# Substitutions in a minibinder against a CHAD domain-containing protein

The surface covered by the binder was largely helical, with hydrophobic patches set among arginines and histidines and bordered by short loops. It belonged to a CHAD domain-containing protein from Streptomycetaceae. All structures and outcomes below were computed, and experiments might tell a different story.

Target sequence: MPSALQYATEAVDFHRALTVPRGPAAAGRTELDALHAHLLALYHLLDAHTDRTARLAPAEADRLRACRIRLWQAAEHLHAAYHRAPHPMTGRPPTREACRARLPEGAPEHTVCGRHLSTALTVRRDHTPTDLHDPLTDRIRH

Starting binder sequence: GEEEKEELKKIFIKILRKIAKKVKKSKDKKEKLRLKYLLYETLVEYEEVLDEGSEEAYSIFRNV

Predicted complex (target, then binder):
Amino acid sequence: MPSALQYATEAVDFHRALTVPRGPAAAGRTELDALHAHLLALYHLLDAHTDRTARLAPAEADRLRACRIRLWQAAEHLHAAYHRAPHPMTGRPPTREACRARLPEGAPEHTVCGRHLSTALTVRRDHTPTDLHDPLTDRIRH
Amino acid sequence: GEEEKEELKKIFIKILRKIAKKVKKSKDKKEKLRLKYLLYETLVEYEEVLDEGSEEAYSIFRNV
């Protein structure tokens, strides 16, 4: 596996090399699906770094935990954006019921909803409601 | 007001428990996953409508 430094360098180079369509087209559902997957991969990476850092450097881990929570919140917004994106065949956003109906057994990584649910379970297991609603409150003394 | 907010919380918790019970009783893996997603959507709605989280709601979600 590449080191964290090598990974970060390659990821930056990749993002700089990407060509984003300039318009007049809005971001499509396939693109939002891919971006959501990307953010959740980063979430899991930060999750691992937070875990390995927690006992050795608690103050650093607090910042990593806040970063991880913010990535999850960003992924929630991408998931919401996906549900507001018009379907190319109908021109309208699909309902949440339609997304739910497409959660087939054994393929959650191929649908944005299944991927989102899988991480949502982990996030809500690992965090309190206060953490997710206002992630800095526990760490800022009055 | 605050009385209406507390009544809404009770309604959401009752709905969450009802859905969670269906998740636990479902033997079809596809239906179970769909019900888990419905439970998650209901939890998110709770948080959006009431602008807060709930330890009880989280407990219900965590246990499915």
């Amino acid at each position: 596996m590449p080191s964290a430094l090598q990974y970060a360098t390659e990821a930056v180079d990749f993002h700089r090399a990407l060509t984003v369509p300039r318009g007049p087209a809005a971001a499509g559902r396939t693109e939002l699906d891919a971006l959501h997957a990307h953010l959740l991969a980063l979430y899991h990476l930060l999750d691992a770094h937070t875990d390995r850092t927690a006992r050795l450097a608690p103050a650093e881990a607090d910042r990593l935990r806040a970063c991880r929570i913010r990535l999850w919140q960003a992924a929630e917004h991408l998931h919401a954006a996906y549900h507001r994106a018009p379907h190319p065949m109908t021109g309208r956003p699909p309902t949440r019921e339609a997304c739910r109906a497409r959660l087939p057994e054994g393929a959650p990584e191929h649908t944005v909803c299944g991927r989102h649910l899988s991480t949502a379970l982990t996030v809500r297991r690992d965090h309190t409601p206060t953490d997710l609603h206002d992630p800095l409150t526990d760490r800022i003394r009055h | 007001g605050e009385e209406e907010k507390e009544e809404l919380k009770k309604i959401f918790i009752k709905i969450l428990r009802k859905i969670a019970k269906k998740v636990k009783k479902s033997k079809d893996k596809k239906e179970k996953l769909r019900l888990k997603y419905l439970l998650y959507e209901t939890l998110v709605e709770y948080e959006e409508v009431l602008d807060e989280g709930s330890e009880e709601a989280y407990s219900i979600f965590r246990n499915v």

The binder had 64 residues, and every residue named here with a higher number belongs to the target. Its second helix lay across the target's Arg100, Leu103 and Leu117, and its third reached the stretch from Leu121 to Leu132. Each mutant was made from the running best, initially the starting design, and compared with it.

## 1. Positions 40 and 53

Glutamate in place of Tyr40, with proline in place of Gly53, was predicted to enhance affinity. Tyr40, on the second helix, had hydrogen-bonded to Glu76 and His116. Glutamate gave up those bonds and sat near the like charge of Glu76, but formed a salt bridge with Arg124. In the binder's loop, glycine had only grazed Pro129, whereas the proline ring rested against Pro129, Thr130 and His133. Either change could have helped, and both were carried forward.

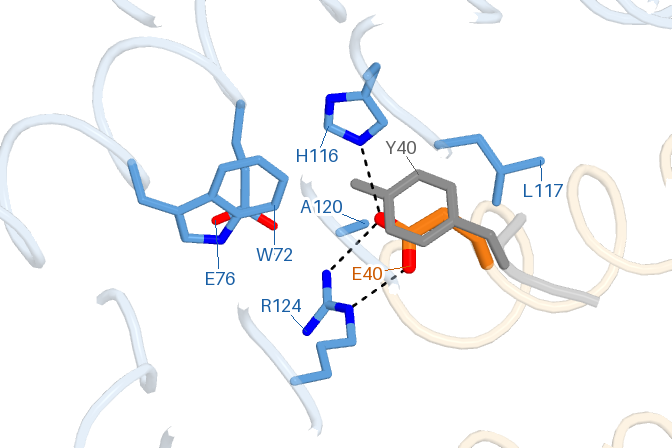
Glutamate in place of Tyr40 near Glu76, His116 and Arg124, with the old side chain gray, the new one orange and target residues blue. These views use one predicted model apiece and draw its polar contacts as dashes; the text follows the consensus of the predictions, so the two can differ.

## 2. Positions 37, 53 and 62

Adding isoleucine in place of Tyr37, alanine in place of Pro53 and methionine in place of Arg62 was expected to weaken binding. Isoleucine kept hydrophobic contact with Leu103, Cys113 and Leu117 but lacked the hydroxyl that had bonded to His79 and His83. Alanine reached only Pro129, and methionine lost arginine's hydrogen bonds to the target backbone. Nonpolar contact apparently could not replace what was removed.

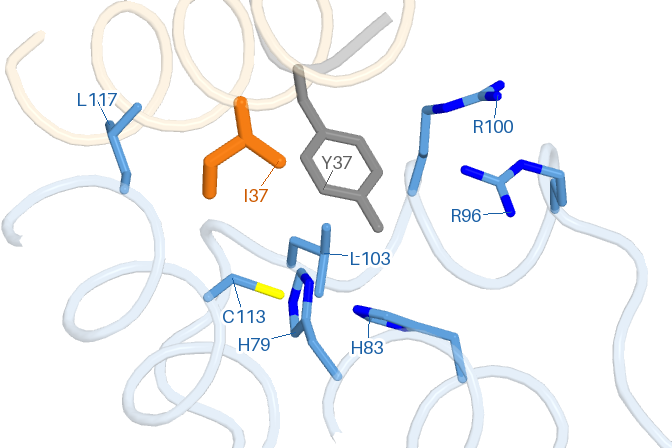
Isoleucine in place of Tyr37, among His79, His83, Leu103 and Leu117.

## 3. Positions 30, 34 and 36

With glutamine in place of Lys30, tyrosine in place of Arg34 and alanine in place of Lys36, the predicted interface was far worse than that of the running best. The mutant could not be placed reliably on the target. Arg34 had hydrogen-bonded to the backbone of Ala101 and Leu103, while the lysines had only lain against Pro104 or brushed Leu117, making the arginine the likeliest loss.

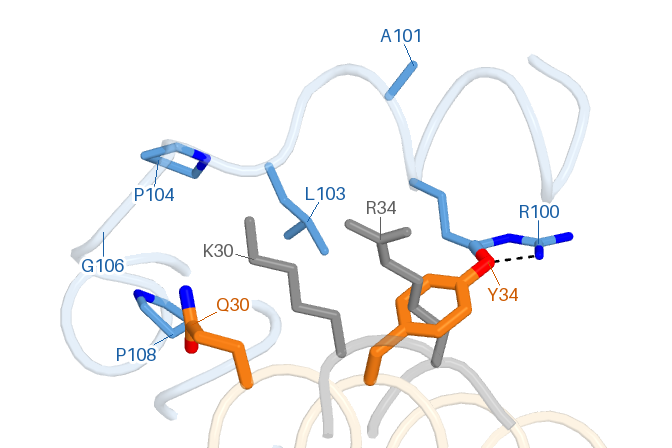
Tyrosine in place of Arg34 and glutamine in place of Lys30, near Ala101, Leu103 and Pro104.

## 4. Positions 34 and 40

The mutant with serine in place of Arg34 and arginine in place of Glu40 was expected to bind far less tightly than the running best. No dependable binding arrangement emerged. Serine was probably too short to reach the target backbone, and arginine at 40 would have faced the like charge of Arg124.

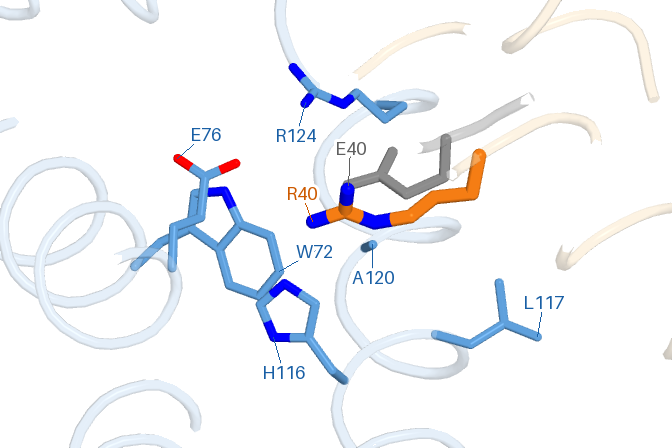
Arginine in place of Glu40, near Glu76 and Arg124.

## 5. Positions 43, 53 and 58

The computed outcome for isoleucine in place of Leu43, glutamine in place of Pro53 and aspartate in place of Tyr58 was a large loss. The mutant's position was uncertain. Leu43 had touched Arg124, and Tyr58, on the third helix, had lain against Arg124, Thr128, Pro129 and Leu132. A small, charged aspartate would cover that partly hydrophobic patch poorly, and the loss of proline may have added to the cost.

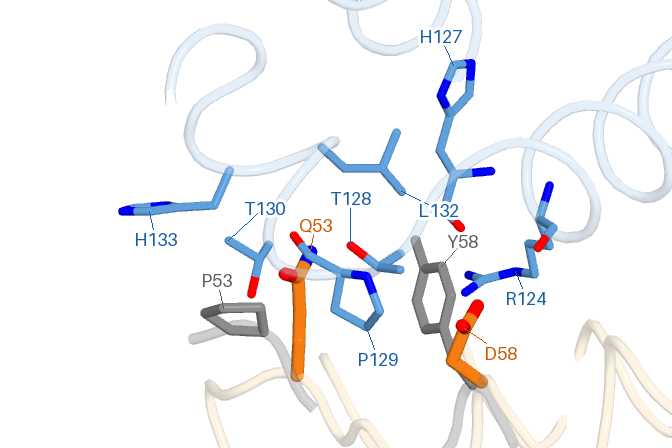
Aspartate in place of Tyr58 and glutamine in place of Pro53, beside Arg124, Pro129 and Leu132.

## 6. Positions 34, 40 and 51

Tryptophan in place of Arg34, alanine in place of Glu40 and threonine in place of Asp51 sent predicted binding sharply down. No convincing complex was found. The replaced residues had made polar links to the Ala101 and Leu103 backbone, Arg124 and His133, respectively, so widely separated parts of the interface were probably disturbed together.

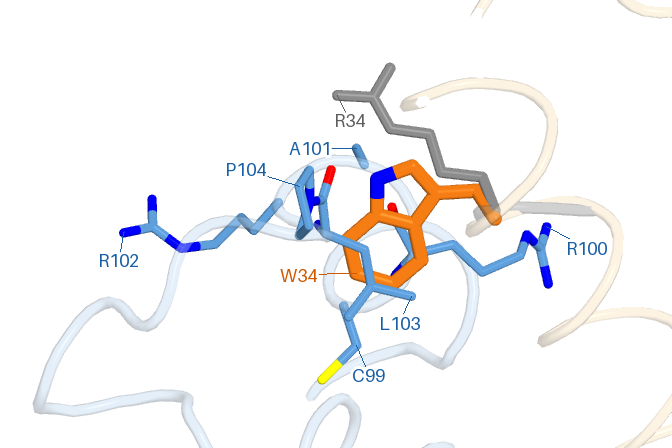
Tryptophan in place of Arg34, laid onto the earlier design's pose near Arg100, Ala101 and Leu103.

## 7. Positions 33, 38 and 58

Methionine in place of Leu33, aspartate in place of Leu38 and phenylalanine in place of Tyr58 were together predicted to enhance affinity. Leucine at 38 had merely touched Arg100, whereas aspartate added a salt bridge, a plausible source of the gain. Methionine exchanged contact with Pro104 for Leu103. Phenylalanine lost tyrosine's hydrogen bond to Arg124 but kept its packing, suggesting that the ring mattered more than the hydroxyl. All three were carried forward.

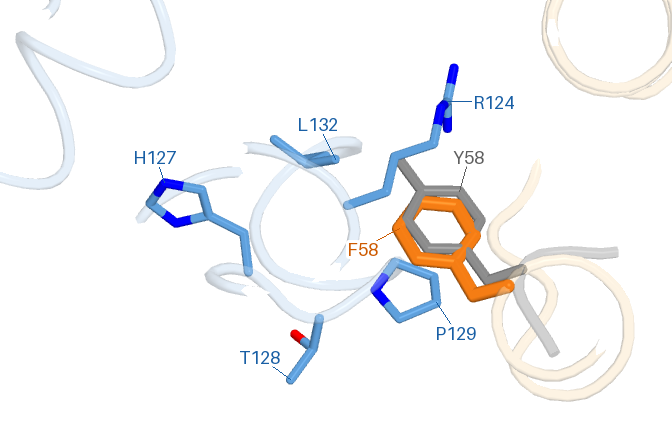
Phenylalanine in place of Tyr58, beside Arg124, Thr128, Pro129 and Leu132.

## 8. Positions 53 and 58

Adding glycine in place of Pro53 and tryptophan in place of Phe58 was expected to leave binding about the same. The larger ring extended to His127, while glycine gave up most of the loop's packing. The effects may have cancelled, or both may have been small. The running best was retained.

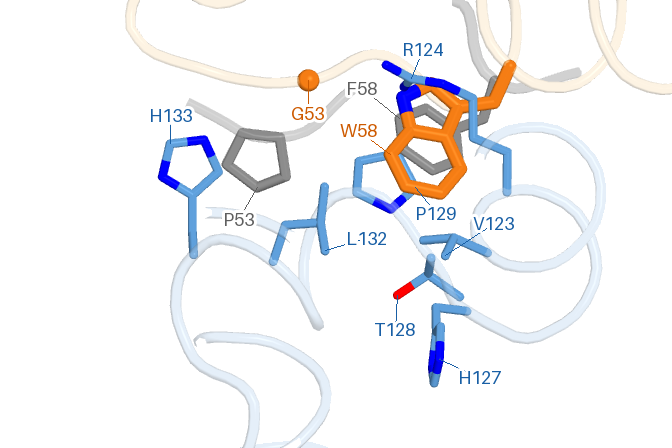
Tryptophan in place of Phe58 and glycine in place of Pro53, near His127, Pro129 and His133.

## 9. Positions 34 and 51

With aspartate in place of Arg34 and glutamate in place of Asp51, the modelled interface was much poorer. Asp34 scarcely reached Arg100 and lost the bond to the Ala101 backbone, and neighbouring Met33 and Asp38 lost packing too. Glu51 kept only its backbone hydrogen bond to His133. Although an acid near Arg100 might seem attractive, it could not donate hydrogen bonds as arginine had.

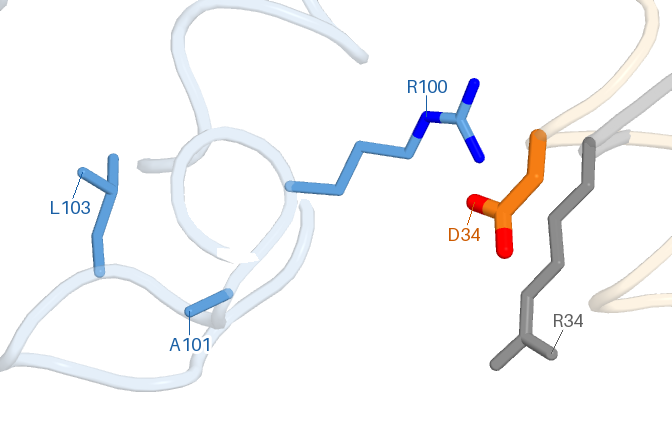
Aspartate in place of Arg34, near Arg100, Ala101 and Leu103.

## 10. Positions 40, 53 and 58

The mutant with tyrosine in place of Glu40, leucine in place of Pro53 and tyrosine in place of Phe58 was expected to bind far less tightly. It had no well-defined position on the target. The Glu40 salt bridge and the proline were gone, but the starting design had lacked both and carried these same tyrosines. Leucine may have suited the loop poorly, though the contacts did not explain so large a drop.

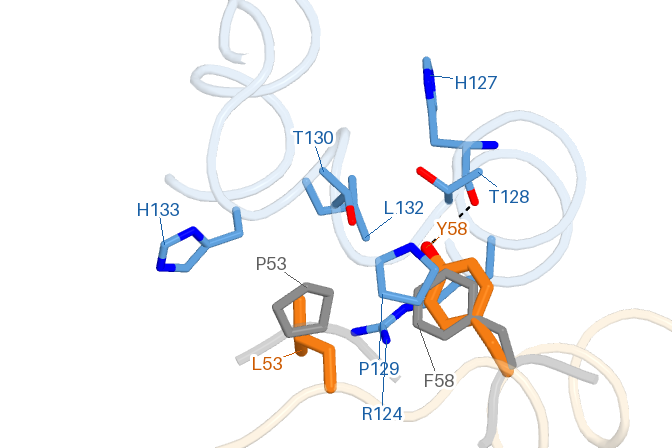
Tyrosine in place of Phe58 and leucine in place of Pro53, near Arg124, Pro129 and His133.

## 11. Positions 40, 41 and 52

The predicted outcome for glutamine in place of Glu40, arginine in place of Glu41 and leucine in place of Glu52 was a heavy loss. The complex could not be modelled with confidence. Glu40 and Glu41 had paired with Arg124 and Arg96, whereas Glu52 had only skimmed His133. Neutralizing one paired charge and reversing the other probably spoiled the match to this basic surface.

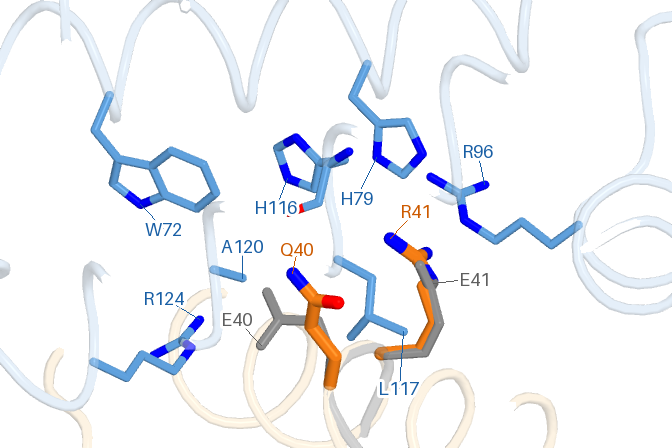
Glutamine in place of Glu40 and arginine in place of Glu41, laid onto the earlier design's pose near Arg96 and Arg124.

## 12. Positions 44, 50 and 55

Isoleucine in place of both Val44 and Leu50, with tyrosine in place of Glu55, sent predicted binding up. Glu55 had touched only Pro129, but tyrosine also lay against Thr128 and hydrogen-bonded to Thr130. Val44 had grazed Arg124, while isoleucine met Glu76. Position 50 made no consistent contact either way. Elsewhere, Tyr37 gained a hydrogen bond to His79. The gain could not be assigned to one substitution, and all three were carried forward.

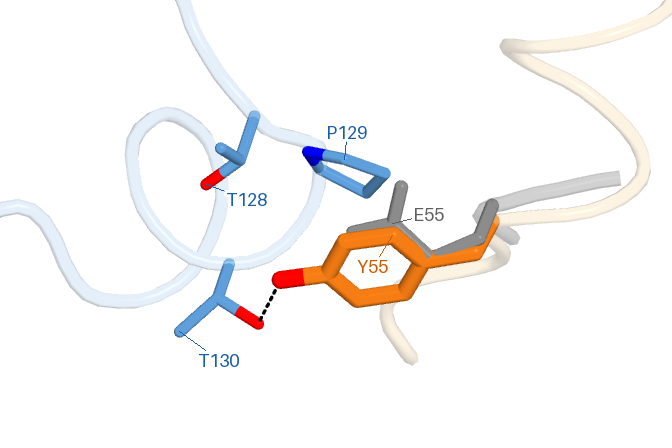
Tyrosine in place of Glu55, beside Thr128, Pro129 and Thr130.

## 13. Positions 61 and 62

Glutamine in place of Phe61, with aspartate in place of Arg62, was predicted to reduce affinity greatly. No reliable placement was obtained. Phe61 had covered Ala120, Leu121 and Arg124, and Arg62 had bonded to the backbone of Arg124 and His127. The third helix thus probably lost both a hydrophobic and a polar anchor.

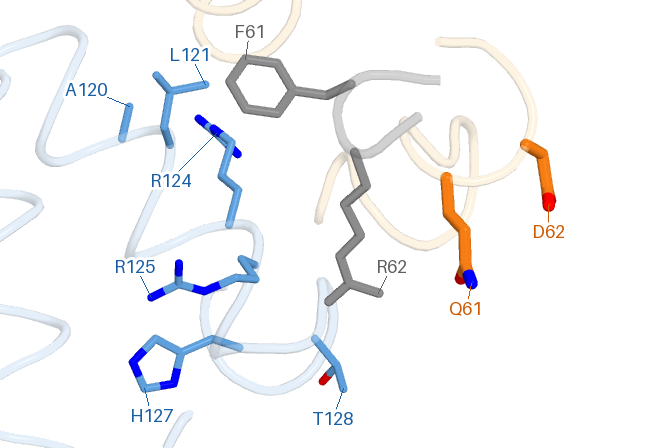
Glutamine in place of Phe61 and aspartate in place of Arg62, laid onto the earlier design's pose near Leu121, Arg124 and His127.

## 14. Positions 34 and 47

Adding glutamate in place of Arg34 and methionine in place of Glu47 was expected to weaken binding severely. The binding arrangement was unresolved. Glutamate could not donate arginine's hydrogen bond to Ala101. Methionine would have removed a like charge near Glu76, but also the salt bridge between Glu47 and Arg124.

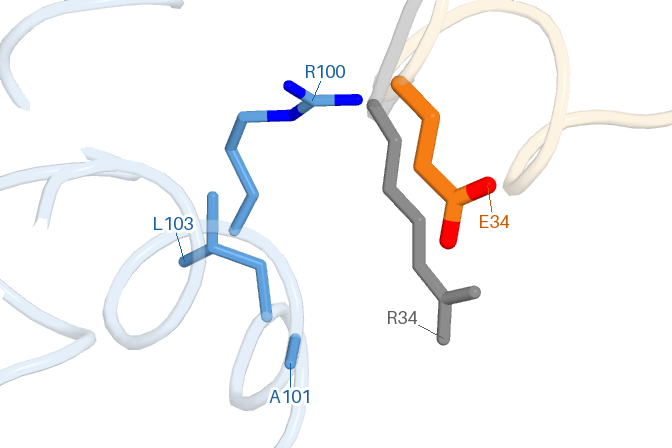
Glutamate in place of Arg34, near Arg100, Ala101 and Leu103.

## 15. Positions 41, 47 and 62

With glutamine in place of Glu41, glycine in place of Glu47 and asparagine in place of Arg62, the predicted interface was far worse. The mutant's placement was doubtful. Salt bridges to Arg96 and Arg124 were no longer possible, glycine may have destabilized the second helix, and asparagine was probably too short for arginine's backbone bonds.

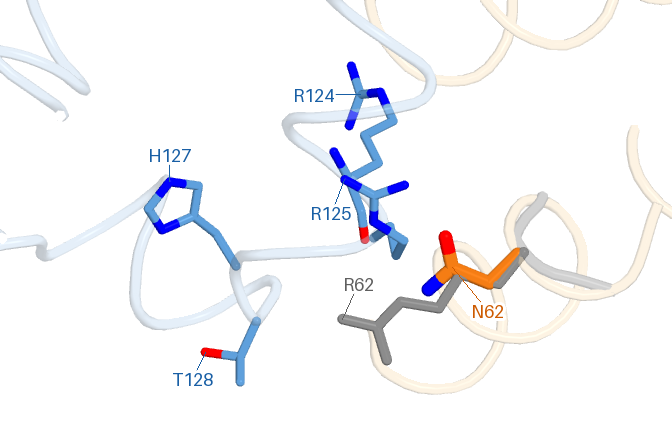
Asparagine in place of Arg62, laid onto the earlier design's pose near Arg124 and His127.

## 16. Positions 34 and 62

The mutant with lysine in place of Arg34 and alanine in place of Arg62 was expected to bind much less tightly. Neither new residue held a lasting contact, the binder shifted, and Tyr37 lost its bond to His79. Positive charge at 34 was not enough here, perhaps because lysine lacks arginine's broad hydrogen-bonding group, although Ala62 could equally have caused the shift.

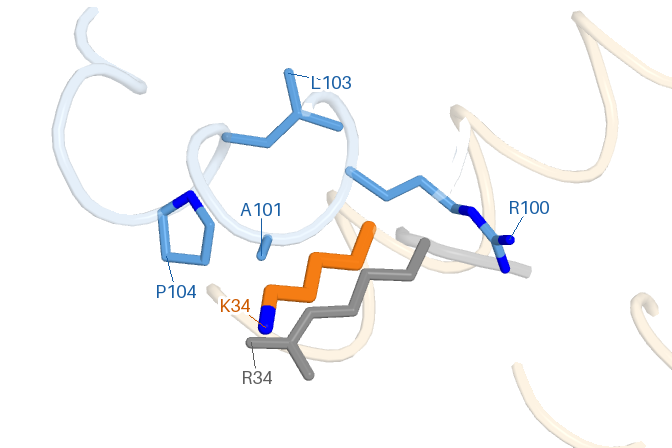
Lysine in place of Arg34, near Arg100, Ala101 and Pro104.

## 17. Positions 37, 48 and 62

The computed outcome for tryptophan in place of Tyr37, leucine in place of Glu48 and glutamate in place of Arg62 was a large loss. Despite its size, tryptophan touched only Arg100 and Leu103, losing His79, Cys113, His116 and Leu117, which suggested a poor fit. Glu62 lost the backbone hydrogen bonds, and Leu48 gave up only a glancing contact with His77.

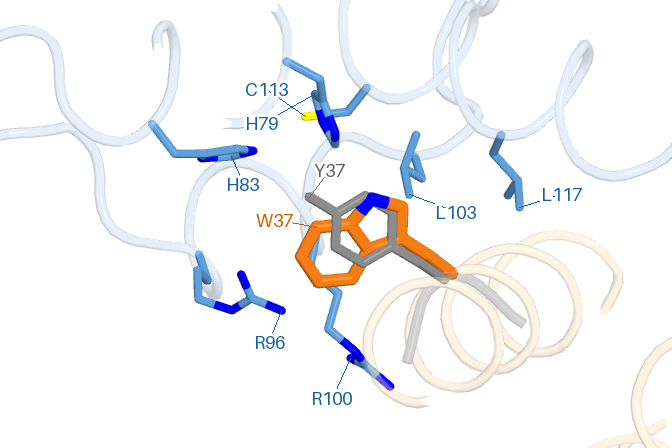
Tryptophan in place of Tyr37, near His79, Arg100, Leu103 and Leu117.

## 18. Positions 40, 41 and 52

Glutamine in place of Glu40, alanine in place of Glu41 and arginine in place of Glu52 sent predicted binding steeply down. No trustworthy complex emerged. Unlike mutant 11, this one put no positive charge at 41, suggesting that losing the acids facing Arg124 and Arg96 was costly even without repulsion there. Position 52, however, changed both times.

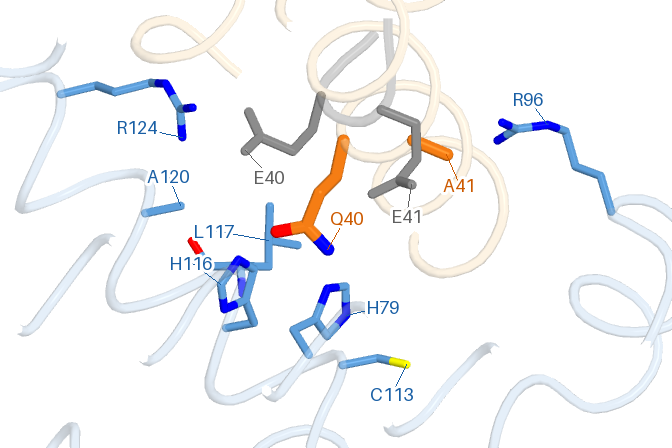
Glutamine in place of Glu40 and alanine in place of Glu41, near Arg96, His116 and Arg124.

## What the predictions favored

The best design was mutant 12, which included the substitutions of mutants 1 and 7. It had a confidently modelled interface and was predicted to bind far better than the starting design.

Final binder sequence: GEEEKEELKKIFIKILRKIAKKVKKSKDKKEKMRLKYDLEETLIEYEEVIDEPSYEAFSIFRNV

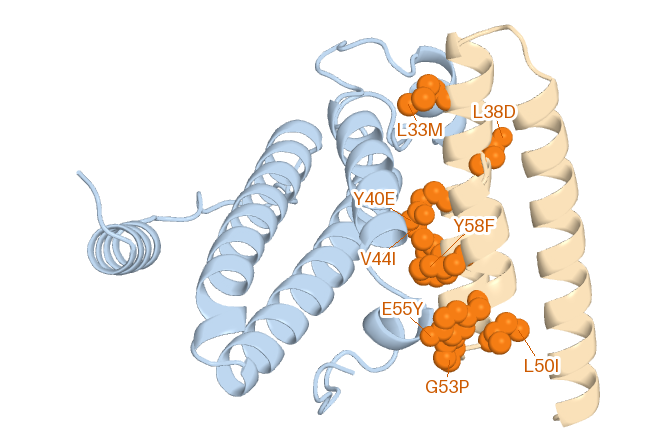
The final complex, with the target pale blue, the binder pale orange and side chains that differ from the start as orange spheres.

Because substitutions always came in groups, each preference remained an inference. The predictions favored arginine at binder positions 34 and 62, donating hydrogen bonds to the target backbone near either end of the site. Every mutant that replaced either fared worse. Between them, they favored acids at 38, 40, 41 and 47, facing the target's Arg96, Arg100 and Arg124, even with Glu76 nearby.

Rings supplied much of the packing. Tyrosine at 37 combined hydrophobic contact with a bond to His79, and Phe61 covered Ala120 and Leu121. Around Pro129, the predictions favored Pro53, Tyr55 and an aromatic residue at 58, with Asp51 bonding to His133. They argued against neutralizing or reversing the paired acids, putting isoleucine or tryptophan at 37, and exchanging the rings at 58 or 61 for smaller polar side chains.